Scientist: A methionine sits on a helix of our target, a type II toxin-antitoxin system RelE/ParE family toxin from Clostridium perfringens.

The target is: MKLEITSTAIMHLSEISAYYANNVTKDKAREVILGITDSLNILKEFPMLGRAIPYVEGYRGHLCYKNYIAIYKVANDVIYVYGIFNCKQDYTSILKNLLSKTKN

The starting nanobody is: EVQLVESGGGLVQTGGSLRLSCTASGSIFNFKFMGWYRQVPGTQYELVAGIFSDGSTKYEDSVKGRFTISRDNAKNTLYLQMNSLKPEDTGMYYCAGFDRETLSFSWGQGTQVTVSS

Co-folded model of the target and the binder:
Amino acid sequence: MKLEITSTAIMHLSEISAYYANNVTKDKAREVILGITDSLNILKEFPMLGRAIPYVEGYRGHLCYKNYIAIYKVANDVIYVYGIFNCKQDYTSILKNLLSKTKN
Amino acid sequence: EVQLVESGGGLVQTGGSLRLSCTASGSIFNFKFMGWYRQVPGTQYELVAGIFSDGSTKYEDSVKGRFTISRDNAKNTLYLQMNSLKPEDTGMYYCAGFDRETLSFSWGQGTQVTVSS
């Protein structure tokens, strides 16, 4: 199955990369991003591996690389990754707000 | 692995212009996103301007109307045209790209921009 990382998710990855490059090292930033994206590649084989997200029908959460969760949806034989969040964030509320803005 | 090399930085007076280039060692066709980031000493990296493979762009508010990002896939090069430069624009500028096939970011080594008052 094909994996499609949205513009929003790419921006989340870039923020994570910049955080570690600034606060730890560039090598650590590379390690973290590769850890997250390797975890995303697993979804190509197991697209239903993530758990369904309450209140956001059709969306699933996949735990990635320690403390991150990928928010994704499977549609038309494509896996769309809409965001990469820290597990402790209120990503359900964030996602609901983003989806309500794309409606009208 | 594609290597990114920035050029075009330098010293310029307030109100001046610079054009940054980021040349890739290979094809940039698979970069779904390319962007310019800057770090002012003592601050965090920030996205200055980004361009997606569909042509859509994103600019940091403080540079809107002054900076223009563009990419030339035939030359494997990303550009940043910087006009009306201010001392606040001083920093190290980095080129980065997200490859949709390898799912990784590539980062350049940076080019220094210094804007004198």

How do they meet?

Colleague: That methionine, M11, touches the binder's F33, F52 and K58, while CDR3 reaches the target's L13, S14 and T37. All structures and binding effects here are computed, not measured. Each mutant is compared with the parent sequence, the best design so far.

Scientist: Is the binder swap F52I enhancing, neutral or detrimental for affinity?

Colleague: Strongly detrimental, by prediction. In CDR2, F52 rests against the target's S7, I10 and M11. With isoleucine, no reliable pose emerges, perhaps because a smaller, branched side chain cannot replace the flat ring.

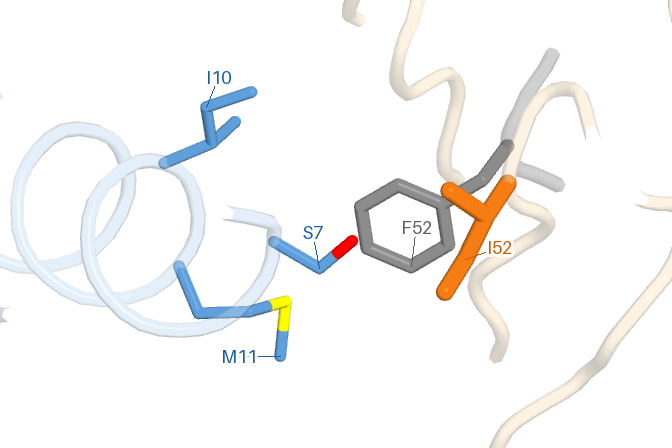
F52I, with the old side chain gray, the new one orange, and target S7, I10 and M11 blue. Here and below, any dashes link polar atoms that lie close in one sampled model; the text goes by what most predictions agree on, which may be fewer bonds.

Scientist: Which way does L103R shift affinity?

Colleague: Upward, the predictions say. This CDR3 position keeps its packing and backbone hydrogen bond with target T37, and arginine adds a salt bridge to target D38, which probably explains the gain. The swap carries forward.

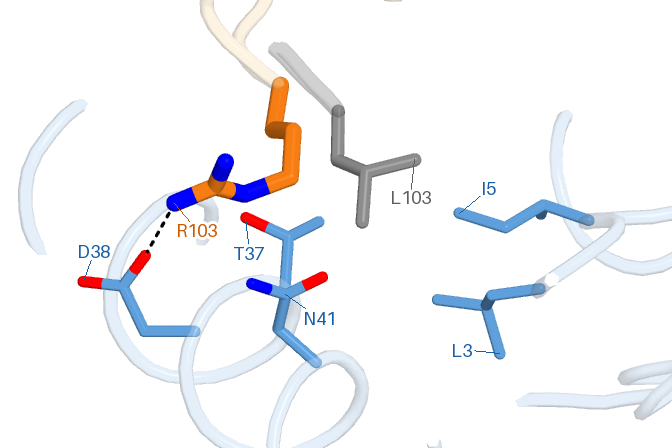
L103R beside target T37, D38 and N41.

Scientist: Should K32Y bind worse than the parent sequence?

Colleague: Yes, it is predicted to. In CDR1, tyrosine preserves lysine's contacts with the target's I10 and I5 backbone, but loses the salt bridge to E4. Binder F33 also slips off target M11, so the cause is uncertain.

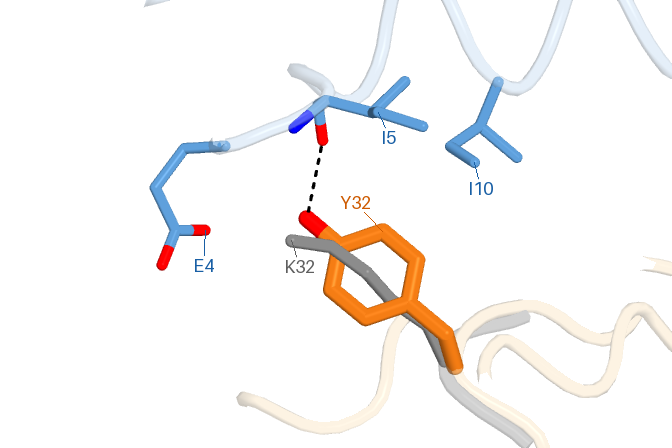
K32Y beside target E4, I5 and I10.

Scientist: Does F33N+F52I undermine what the parent sequence does well?

Colleague: Yes, predicted binding falls sharply. Both rings covering target I10 and M11 disappear, and the binder cannot be placed reliably. F52I is damaging alone, so asparagine's share is unknown.

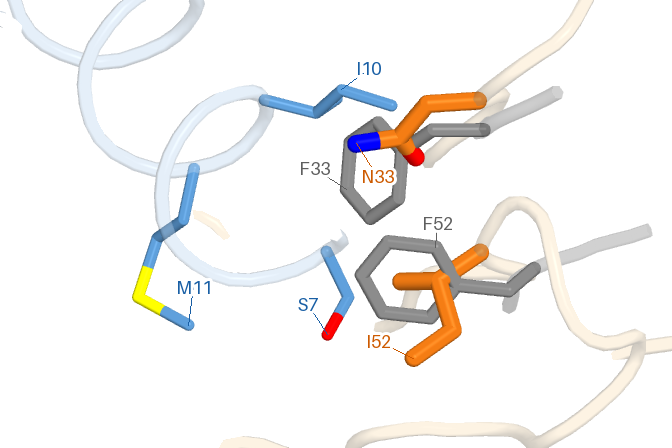
F33N+F52I beside target S7, I10 and M11.

Scientist: Does F105W make this a better binder?

Colleague: No, a far worse one, as modelled. In CDR3, tryptophan retains phenylalanine's packing with target L13, S14, S17 and I33 and adds a hydrogen bond to S17. However, binder W107 loses target S17, and binder Q44 its bond to target N23. The larger ring may displace its neighbors.

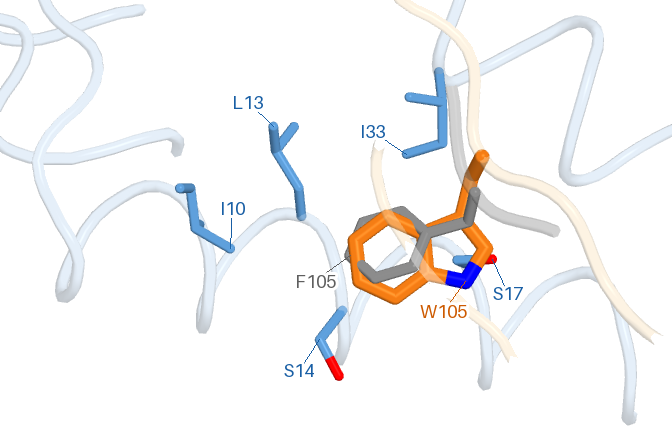
F105W among target L13, S14, S17 and I33.

Scientist: True or false: F33I changes binding very little.

Colleague: False; computed binding deteriorates badly. In CDR1, F33 lies on target I10 and M11, whereas isoleucine yields no convincing pose. Being hydrophobic is apparently not enough here.

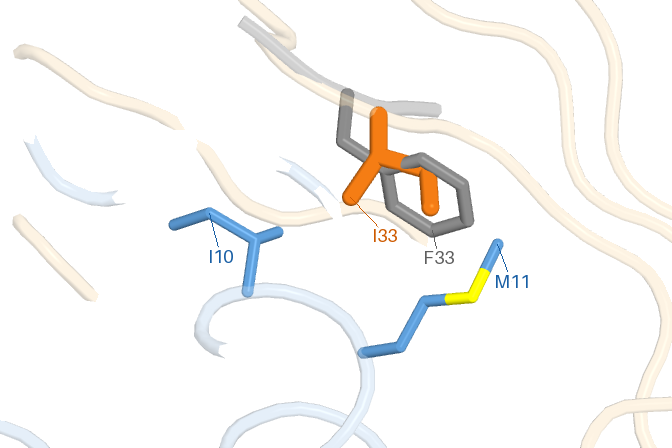
F33I beside target I10 and M11.

Scientist: How would you classify the effect of F52Q?

Colleague: Strongly detrimental to predicted affinity. Glutamine keeps target S7 but loses I10 and M11. A polar amide probably suits those greasy side chains poorly, even though binder L47 now reaches the methionine.

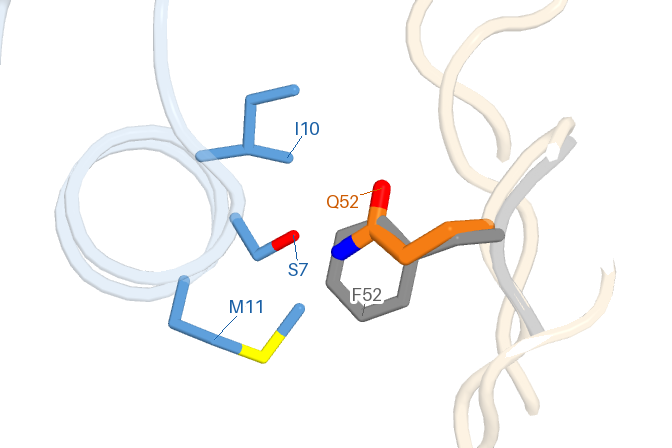
F52Q beside target S7, I10 and M11.

Scientist: Predict the direction in which F52L moves affinity.

Colleague: Steeply downward, as computed. Phenylalanine's contacts with target S7, I10 and M11 give way to an uncertain pose. With isoleucine, glutamine and leucine all faring badly, the ring's size and shape seem to matter.

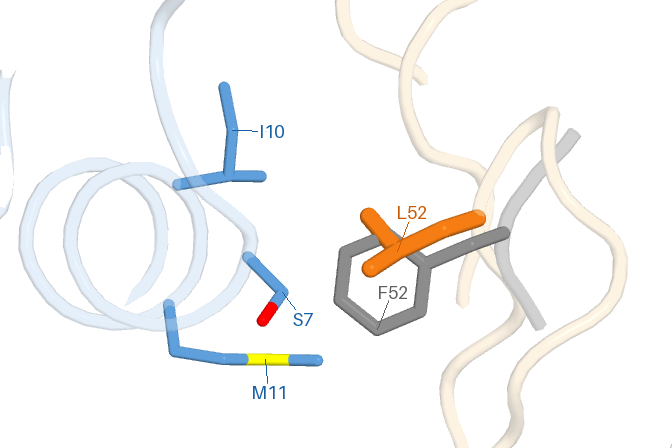
F52L beside target S7, I10 and M11.

Scientist: Would F33G bind worse than the parent sequence?

Colleague: Yes, far worse is the expectation. Glycine removes the side chain touching target I10 and M11 and may loosen the loop. No dependable pose remains.

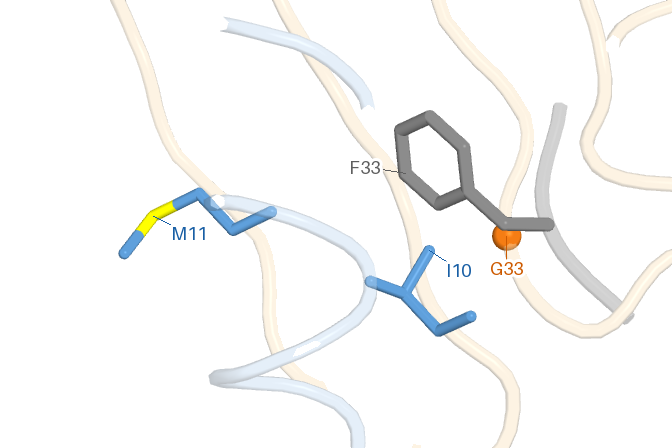
F33G beside target I10 and M11.

Scientist: Does T102V+F105L undermine the parent sequence?

Colleague: Yes, severely, by prediction. In CDR3, T102 only grazes target L34, while valine packs against I5, I10 and T37 and makes a backbone hydrogen bond to T37. But leucine gives up F105's broad packing, merely brushing target S17 and R30. That loss may dominate, though neither swap is tested alone.

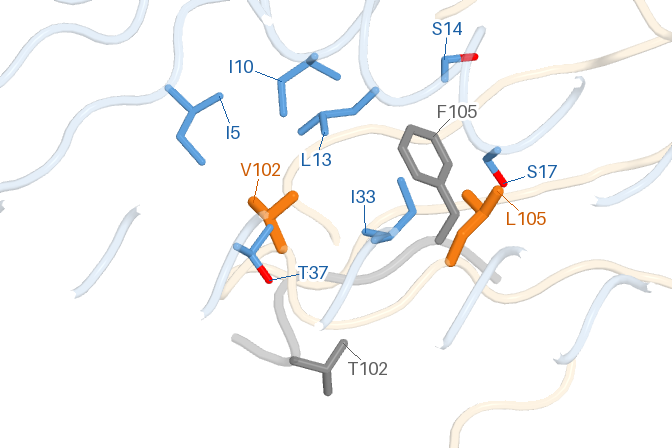
T102V+F105L among target I5, I10, L13, S14, S17, I33 and T37.

Scientist: Is the F52L+S104N mutant a better binder?

Colleague: No, it is modelled as much worse. In CDR3, asparagine trades serine's contact with target L34 for packing on R30 and I33 and a hydrogen bond to the R30 backbone. Leucine keeps only target S7, and since F52L does badly alone, it is the likely cause.

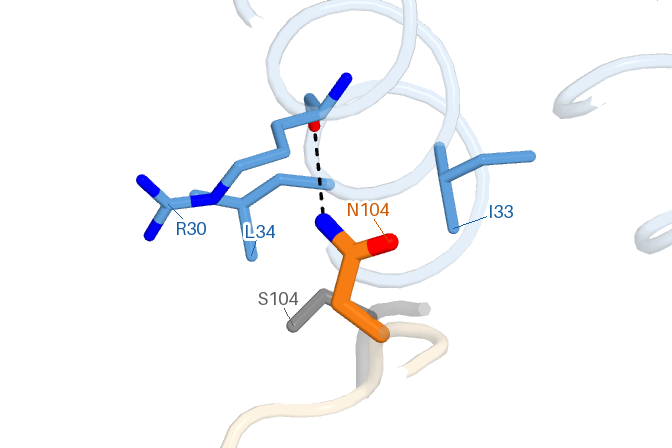
S104N beside target R30, I33 and L34.

Scientist: True or false: K32R makes little difference to binding.

Colleague: True, as predicted. Arginine still touches target I10 but loses the E4 salt bridge and the bond to the I5 backbone. Those links look dispensable, so the lost bridge alone hardly explains K32Y.

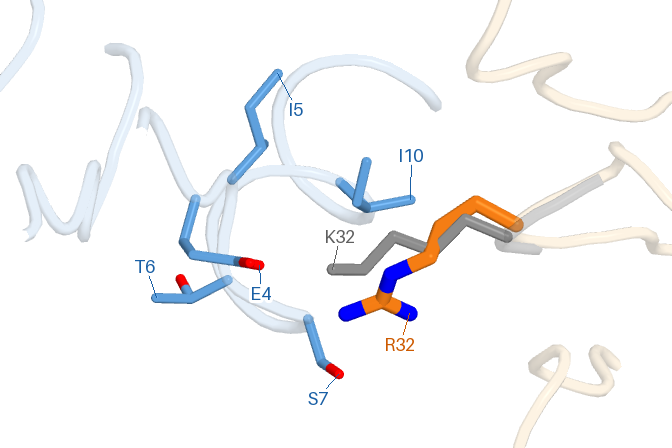
K32R beside target E4, I5 and I10.

Scientist: Is F98L enhancing, neutral or detrimental?

Colleague: Enhancing, by computation, and it joins the parent sequence. In CDR3, F98 leans on target L13 and T37, whereas leucine only skims I10, L13 and I33. Binder K32 also loses its salt bridge and its packing on target I10. The contacts do not explain this gain.

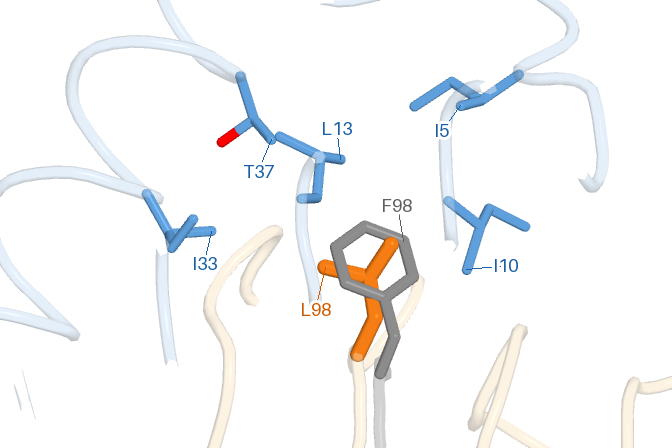
F98L among target I10, L13, I33 and T37.

Scientist: Which way does S104G shift affinity?

Colleague: Downward; a large drop is predicted. Both residues touch the target only lightly, near I33, but the binder's neighboring R103 loses its backbone bond to target T37 and its bridge to D38. Glycine's flexibility may unsettle the loop.

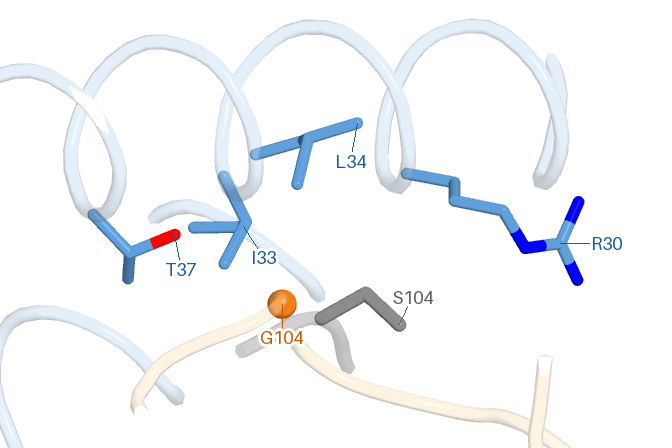
S104G beside target R30, I33, L34 and T37.

Scientist: Should K58N bind worse than the parent sequence?

Colleague: Yes, far worse, as modelled. In CDR2, lysine lies against target M11, which the shorter asparagine scarcely reaches. Lysine's long hydrocarbon stem probably supplies packing that a new contact from binder L47 cannot replace.

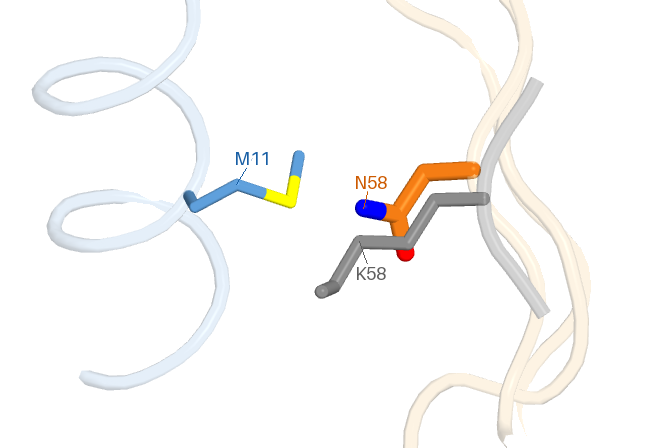
K58N beside target M11.

Scientist: Does R103L undermine what the parent sequence does well?

Colleague: Yes, predicted binding weakens. Leucine packs against target I5 and T37 but forfeits the D38 salt bridge and the backbone bond to T37. This reversal supports the value of the charge pair.

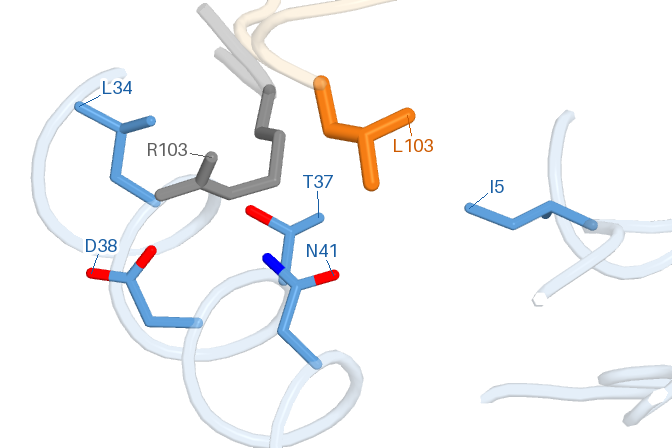
R103L beside target I5, T37 and D38.

Scientist: Does K32L+S104T make this a better binder?

Colleague: Yes, it is predicted to, and both swaps stay. Leucine, like the lysine it replaces, only brushes the target. Threonine turns serine's light touch into packing on target R30 and L34, and binder R103 gains target N41. Threonine's extra methyl may help, but neither swap can be credited separately.

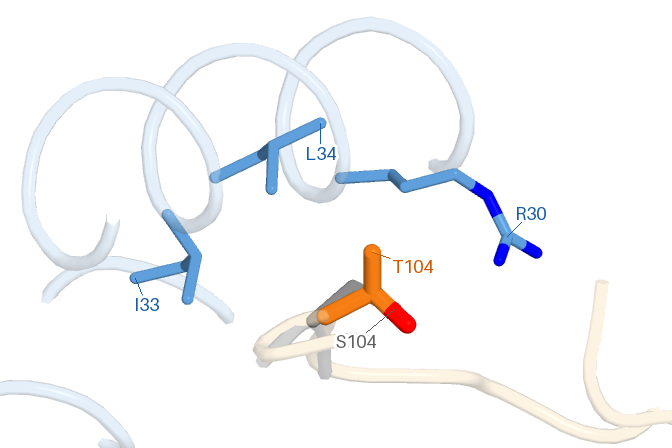
S104T beside target R30, I33 and L34.

Scientist: Which design is best overall?

Colleague: The one carrying K32L+F98L+R103 from L103R, together with S104T, which is predicted to bind far better than the start.

Its sequence is: EVQLVESGGGLVQTGGSLRLSCTASGSIFNFLFMGWYRQVPGTQYELVAGIFSDGSTKYEDSVKGRFTISRDNAKNTLYLQMNSLKPEDTGMYYCAGLDRETRTFSWGQGTQVTVSS

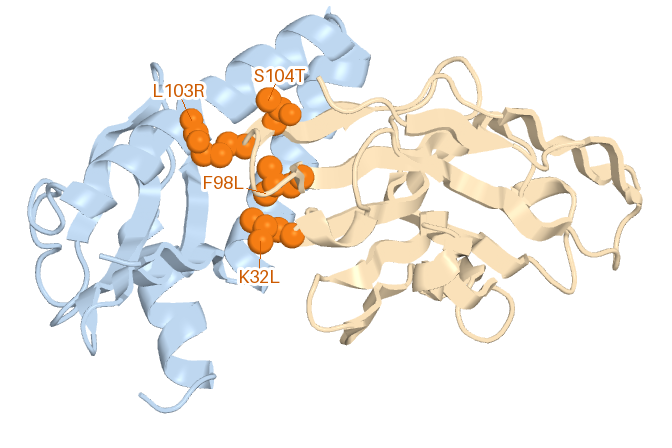
The final complex, with the target pale blue, the binder pale orange, and side chains changed from the start as orange spheres.

Scientist: What does this target want from a binder?

Colleague: The predictions favor phenylalanines at binder positions 33 and 52 over target I10 and M11, with the binder's long K58 alongside. In CDR3 they favor phenylalanine at 105 against target S14, S17 and I33, arginine at 103 paired with target D38, and leucine at 98. Threonine at 104 and leucine at 32 are favored as a pair. The binder's framework adds hydrogen bonds from Y37, Q39 and W107 to target S14, N22 and S17, though no swap tests them.

The predictions argue against removing the ring at 33 or 52, enlarging or probably shrinking the one at 105, shortening 58, dropping the charge at 103, and placing tyrosine at 32 or glycine at 104.